Interviewer: The target is a SiaC family regulatory phosphoprotein from an unclassified Ekhidna.

Target sequence: MLNLILIKRITLLTTMKSVHSLEANLNEKLGIVIFHGWSEGCEVTTQYEEAIQSIRSYLDSSERLTVYFKFQFFDTHSLSYIFCIIKLLDTHHRQGKKVAVKWGWQSSTSIMKLMGEDFKELCDFPFEVFEQ

Starting nanobody: QVQLVESGGGLVQAGGSLRLSCAASGSTSGIFMRGWYRQAPGKQRELVAAIYIYDAIKYADSVKGRFTLSRDNAKNTVYLQMNSLKPEDTAVYYCNVNTKREYWGQGTQVTVSS

Computed backbone of the complex, before any changes:
């Protein structure tokens, strides 16, 4: 009985941890969107799709946007969405809008710095790689 | 400039296979993404499969398990192996390459008959 209750609690905690999600918050007043948290698995698809649509709609009527990428982790599934966001910004940059990316990394995850530098090379608009 | 040469389209019976090729030449440094889109009559162009930097590969849900994207870096070529083809796979398939600029092939017709 006690072991089953503990096993259920461990399973529940593991399930909650595995649904640990990406957060993407658009602040229209400041012209900022921040992607942060744990970007892993298929469950983040809806959050990316909603964020991309929000960015698209915002830039239809606004002249600037800064996108922050402050991931703790992202997987290879996330790369396609990061690419899509960058291309969306590039399209508006070519239309004369003031778009930028700020890519944050922590000293404990130096690979995130290298990934930011790689994405920076894709962009003709301002792209800053910074230590958090 | 990047030039793209597509090949491998054609007519095939349902359940059959085709292999598309896209060879890139010219200024091929800085390739961030390569892949295939398709467009059926009256439909929007859709991503079929793409390979990104770090060998990250994405497939459309409709082709997962049937299509395989691969590459040959020595030839600057990507391949789309299409197995278990269905009539709904009938479309013009376009090679797409992204550096800082976006490049498209002219398209190759794939027709899957029942």
């Amino acid at each position: 009985m006690l072991n089953l209750i503990l096993i259920k609690r461990i399973t529940l905690l593991t399930t909650m941890k595995s649904v640990h999600s990406l957060e993407a918050n658009l602040n229209e007043k400041l012209g900022i969107v921040i992607f942060h948290g744990w970007s892993e698995g298929c469950e983040v698809t809806t959050q990316y799709e909603e964020a991309i649509q929000s960015i698209r709609s915002y830039l239809d009527s606004s002249e600037r946007l800064t996108v922050y990428f402050k991931f703790q982790f992202f997987d290879t599934h996330s790369l396609s969405y990061i690419f899509c966001i960058i291309k969306l910004l590039d399209t508006h940059h070519r239309q004369g809008k003031k778009v930028a990316v700020k890519w944050g990394w922590q000293s404990s995850t130096s690979i995130m710095k290298l990934m930011g530098e790689d994405f920076k090379e894709l962009c003709d608009f301002p792209f800053e790689v910074f230590e958090q | 400039q990047v030039q793209l040469v597509e090949s491998g389209g054609g007519l095939v019976q349902a359940g059959g296979s085709l292999r598309l090729s896209c060879a890139a030449s010219g200024s091929t440094s800085g390739i961030f993404m390569r892949g295939w889109y398709r467009q059926a009559p009256g439909k929007q162009r859709e991503l079929v499969a793409a390979i990104y930097i770090y060998d990250a590969i994405k497939y459309a849900d409709s082709v997962k398990g049937r299509f395989t994207l691969s590459r040959d870096n020595a030839k600057n070529t990507v391949y789309l192996q299409m197995n278990s083809l269905k009539p709904e796979d009938t479309a013009v398939y376009y090679c797409n390459v992204n550096t800082k600029r976006e490049y498209w092939g002219q398209g190759t017709q794939v027709t899957v008959s029942s």

Designer: Every structure and outcome here is computed, not measured.

Interviewer: Numbering each chain sequentially, binder F32 rests on target F83, F119 and L122, and binder M33 on F83. Will the target be bound less tightly after F32→V + M33→Y?

Designer: Yes, far less tightly, by prediction. No reliable pose emerges. Shrinking one side chain while enlarging its neighbour may spoil the fit to this hydrophobic patch.

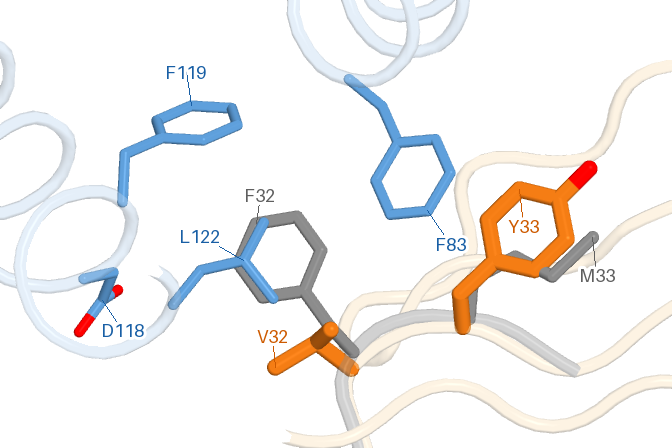
F32→V + M33→Y overlaid on the earlier pose, with old side chains gray, new ones orange, and target F83, F119 and L122 blue. Here and below, any dashes link polar atoms that lie close in one sampled model; the text follows the consensus of the predictions, so the two can differ.

Interviewer: Binder K58 grazes target S80 and Y81. Does F32→N + K58→N improve binding?

Designer: No, predicted binding is much worse. The placement is uncertain, but polar asparagine probably suits the oily patch under position 32 poorly.

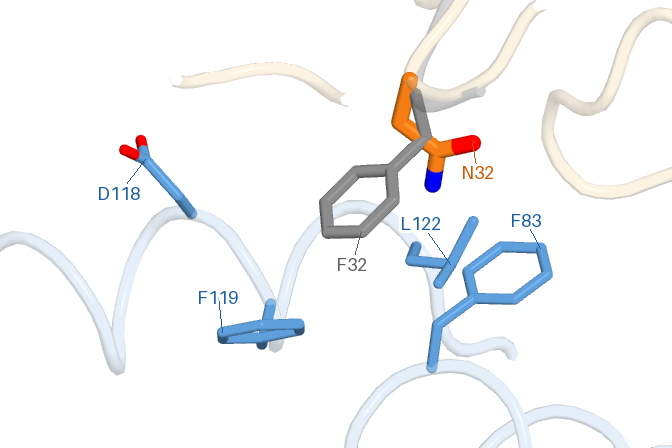
F32→N overlaid near target F83, F119 and L122.

Interviewer: Binder K100 touches target L122 and forms a salt bridge with D124. Can you tell me whether M33→L + K100→H improves or worsens binding?

Designer: It worsens predicted binding greatly, leaving no dependable pose. Mostly uncharged histidine would weaken that bridge, though either swap could be responsible.

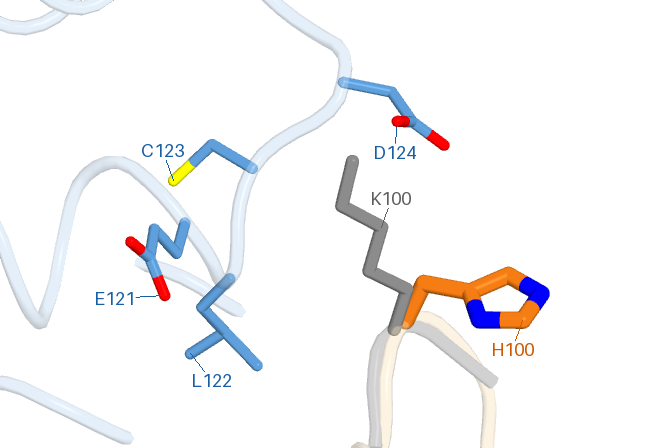
K100→H overlaid near target L122 and D124.

Interviewer: Binder Y54 lies against target L79 and M115 and hydrogen-bonds to D118. Should Y54→V + K100→F go into affinity maturation?

Designer: No, it seems to undermine modelled binding badly. The pose is unresolved, and neither new side chain could keep its predecessor's polar bond.

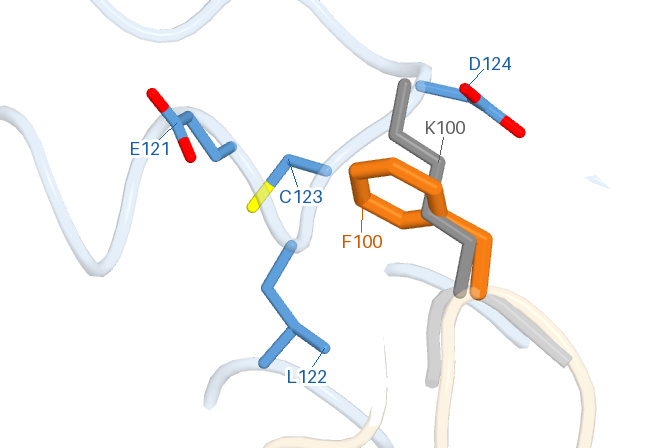
K100→F overlaid near target L122 and D124.

Interviewer: Binder N98 touches target F83 and hydrogen-bonds to K87, while binder T99 brushes L122. Will binding be looser after N98→F + T99→Y?

Designer: No, it is predicted to be far tighter, and this candidate becomes the incumbent. F98 spreads over target F83, I86, K87 and D90, while Y99 still only brushes L122. Target K87 gains hydrogen bonds from binder Y37 and N96, and binder I53 reaches target F119, although some packing on L79 and L122 goes. Covering more helix with a ring plausibly helps, but neither swap is isolated.

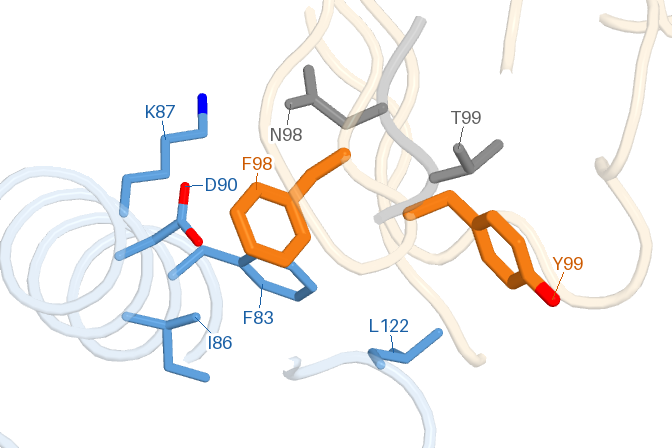
N98→F + T99→Y with target F83, I86, K87, D90 and L122.

Interviewer: Binder Y54 now meets target M115 and D118, and binder A56 meets T76. Does Y54→I + A56→L improve binding?

Designer: No, expected binding is much worse, with no settled pose. Isoleucine cannot hydrogen-bond to D118, and leucine may crowd T76.

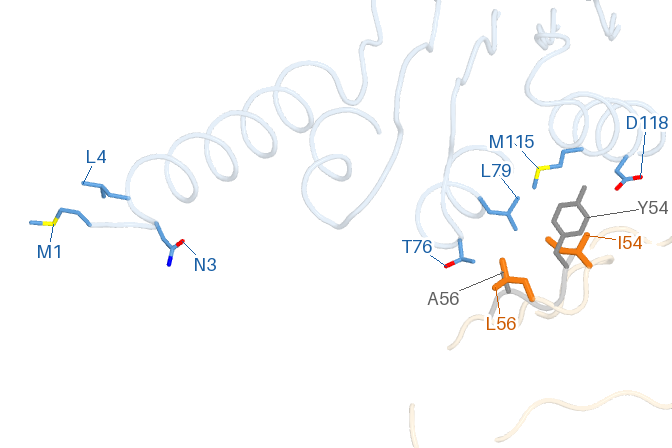
Y54→I + A56→L with target T76, L79, M115 and D118.

Interviewer: Binder F32 now leans on target L122, and binder I53 on F119. Does F32→W + I53→T improve or worsen binding?

Designer: It worsens computed binding sharply. Without a trustworthy pose, I can only suspect that tryptophan is too bulky or threonine too polar.

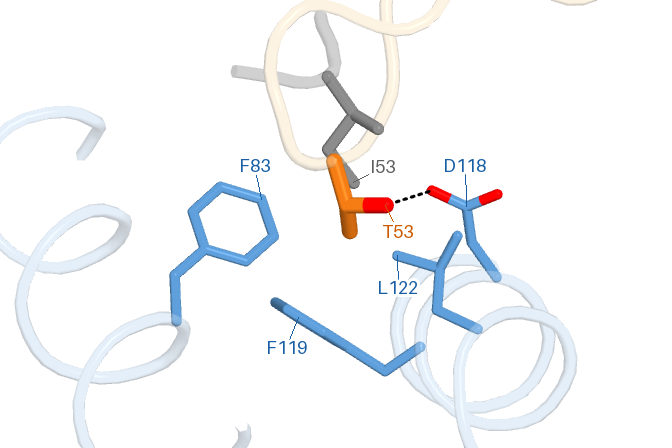
I53→T with target F83, D118, F119 and L122.

Interviewer: Binder F98 covers target F83, I86, K87 and D90. Should F32→I + F98→D go forward?

Designer: No, it seems to undermine predicted binding severely. No clear pose remains. Aspartate gives up the ring's packing and may repel D90.

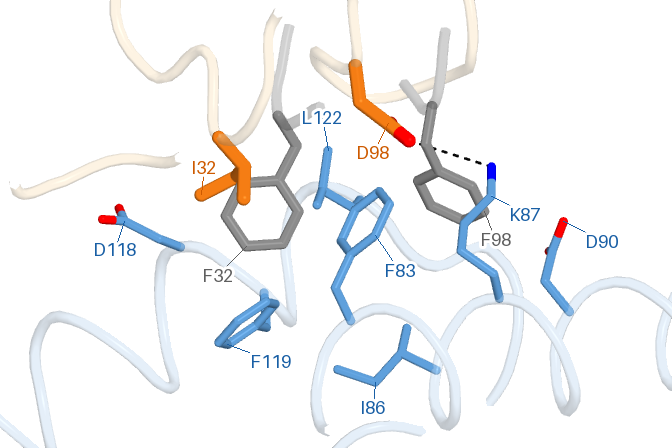
F32→I + F98→D with target F83, K87, D90 and L122.

Interviewer: A56→I + F98→E changes that same ring and the alanine beside target T76. Will the target be held less tightly?

Designer: Yes, far less, the prediction says, and the placement is doubtful. Both acids fare badly at 98 despite target K87 nearby, though each comes with another swap.

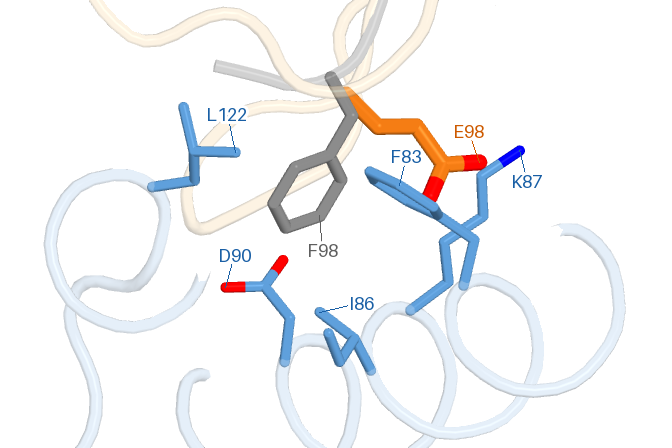
F98→E overlaid near target F83, K87 and D90.

Interviewer: Binder Y52 sits on target S80 and F83, and binder R101 against the like-charged R94. Does Y52→F + R101→K improve binding?

Designer: No, it's predicted to be roughly neutral, so the incumbent stays. Both new residues keep those partners. Elsewhere some packing appears, while binder N96 loses its bond to target K87. The tyrosine hydroxyl looks dispensable.

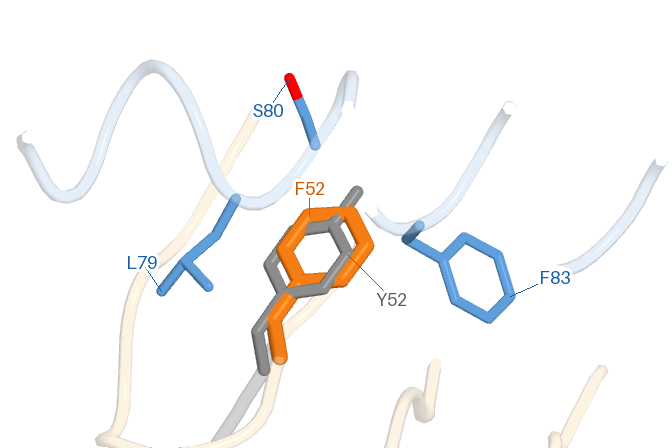
Y52→F with target L79, S80 and F83.

Interviewer: With binder I53 on target F119 and binder R101 on R94, can you tell me whether I53→L + R101→L helps or hurts?

Designer: It hurts modelled binding greatly. There is no credible pose to explain why, but removing a like-charge pairing evidently guarantees nothing.

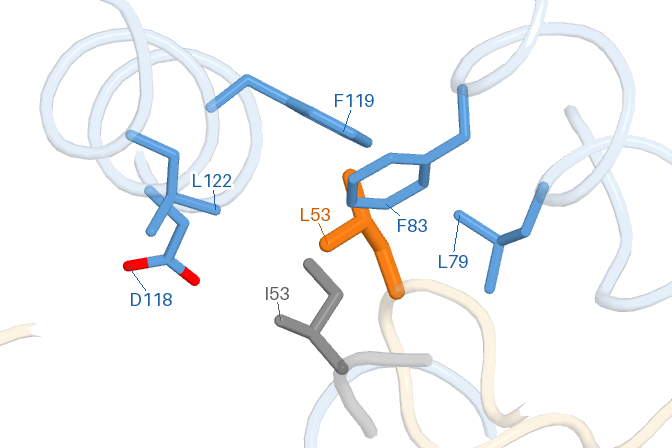
I53→L overlaid near target F83, D118 and F119.

Interviewer: Binder D55 has no consistent contact, and Y99 skims target L122. Should D55→L + Y99→L enter the maturation round?

Designer: No, predicted binding falls steeply and the pose becomes uncertain. Such sparse contacts don't explain it, though these residues might support the loops' shapes.

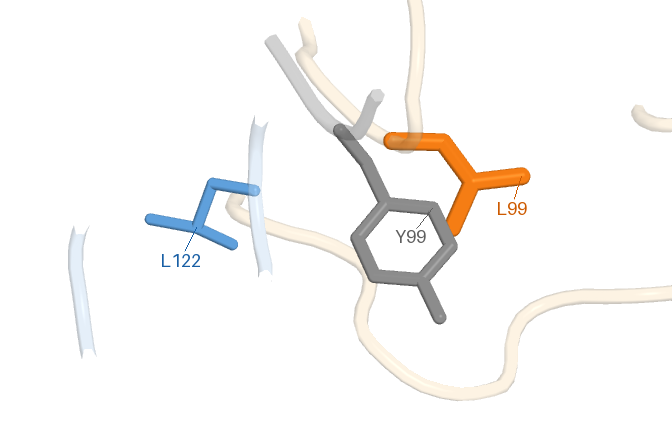
Y99→L overlaid near target L122.

Interviewer: Binder F32 still contacts target L122, and binder Y52 contacts S80 and F83. Will binding be weaker after F32→M + Y52→F?

Designer: No, it is predicted to be stronger, making this candidate the incumbent. M32 only grazes L122, while F52 adds target L79. Flexible methionine may let the neighbouring rings settle, but the gain belongs to the pair.

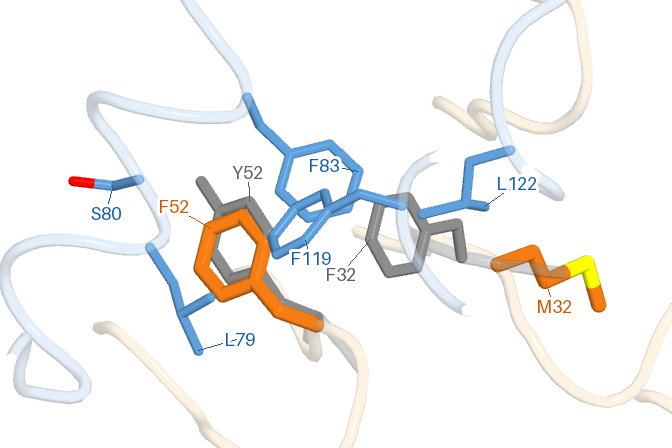
F32→M + Y52→F with target L79, S80, F83 and L122.

Interviewer: Binder F98 now touches target I86, K87 and D90, with binder R101 still beside R94. Does F98→I + R101→K improve binding?

Designer: No, computed binding is far worse, with no convincing pose. R101→K appears in an earlier neutral pair, so I suspect that branched isoleucine cannot replace the flat ring.

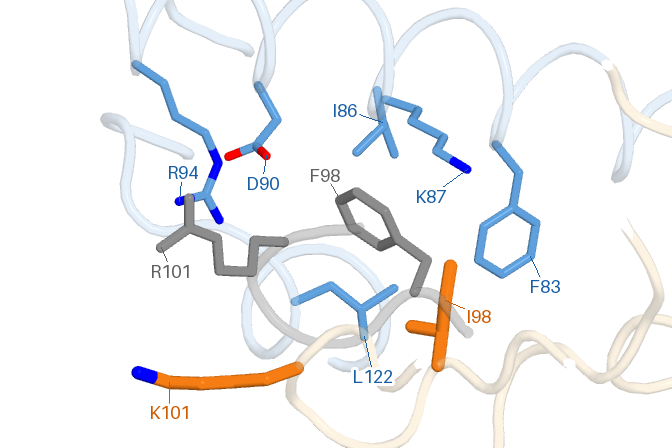
F98→I + R101→K with target I86, K87, D90 and R94.

Interviewer: Binder M33 rests on target F83, and binder I53 on F119. Does M33→V + I53→L improve or worsen binding?

Designer: It improves predicted binding, and both swaps join the incumbent. V33 touches target F83 and L122, and L53 touches D118 and F119. Binder Y54 and F98 gain packing, while F52 loses target L79 and K58 loses its bond to target S80. Reshaped hydrophobic side chains may fit the patch more closely. I53→L also appears in a much poorer candidate, so its context seems to matter.

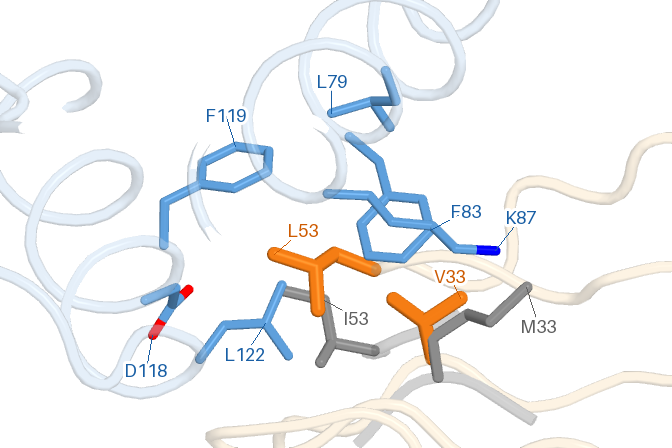
M33→V + I53→L with target F83, D118, F119 and L122.

Interviewer: Binder Y54 lies on target L79 and M115 and bonds to D118, while binder K58 just reaches S80. Should Y54→I + K58→T go into maturation?

Designer: No, it seems to undermine modelled binding badly. I54 makes no lasting contact and T58 merely skims target T76 and S80, although binder F52 regains L79. Losing tyrosine's reach and hydrogen bond is the likely cost.

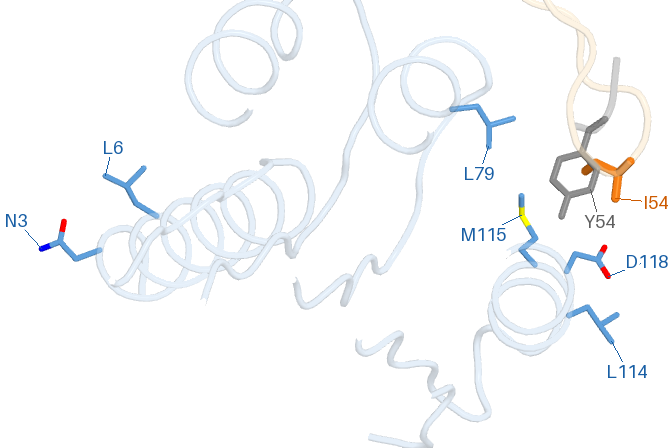
Y54→I with target L79, M115 and D118.

Interviewer: Binder I31 meets target D118, E121 and L122, and binder A56 brushes T76 and L79. Will the target be bound less tightly after I31→F + A56→T?

Designer: Yes, less tightly in the prediction. F31 loses L122, even as T56 presses closer to T76 and L79 and binder F98 gains target I86. Added contact need not mean a better fit, and the cause is unclear.

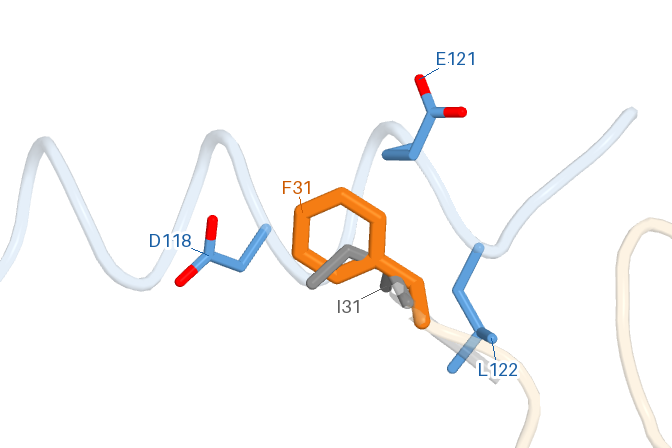
I31→F with target D118, E121 and L122.

Interviewer: Binder I31 has those same partners, and F98 now touches target F83, D90 and L122. Does I31→L + F98→Y improve binding?

Designer: No, the predicted effect is roughly neutral, so the incumbent stays. Y98 covers target F83, I86, K87 and D90 and hydrogen-bonds to D90. Both swapped positions lose L122, which binder L53 and Y99 pick up, so gains and losses may cancel.

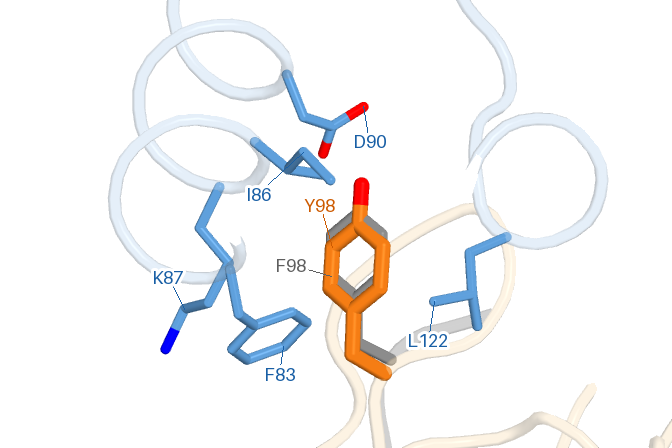
F98→Y with target F83, I86, K87 and D90.

Interviewer: Which design is best overall?

Designer: The one carrying F32→M + M33→V + Y52→F + I53→L + N98→F + T99→Y. It has a confidently modelled interface and is predicted to bind far better than the start.

Final sequence: QVQLVESGGGLVQAGGSLRLSCAASGSTSGIMVRGWYRQAPGKQRELVAAIFLYDAIKYADSVKGRFTLSRDNAKNTVYLQMNSLKPEDTAVYYCNVFYKREYWGQGTQVTVSS

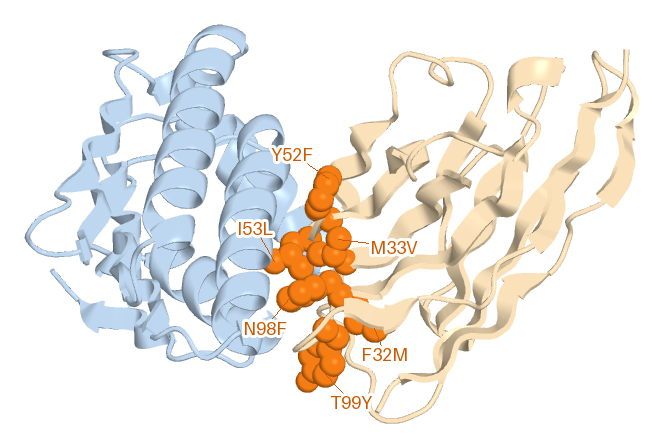
The final complex, with the target pale blue, the binder pale orange and changed side chains as orange spheres.

Interviewer: What does this target want from a binder?

Designer: The predictions favor hydrophobic cover for the target's helical surface around F83, F119 and L122. The binder supplies it with aliphatic side chains at 31, 33 and 53 and aromatic rings at 52 and 98, with methionine accepted at 32. They also favor tyrosine at 54, which reaches target L79 and M115 while bonding to D118.

Polar contacts complete the interface. Binder Y37 and E102 engage target K87, binder Y99 bonds to E121, and binder K100 bonds to the target backbone from E121 to C123.

The predictions disfavor candidates with an acid or isoleucine at 98, a smaller branched residue at 54, or histidine or phenylalanine at 100. Because the swaps all come in pairs, each preference for a single position remains an inference.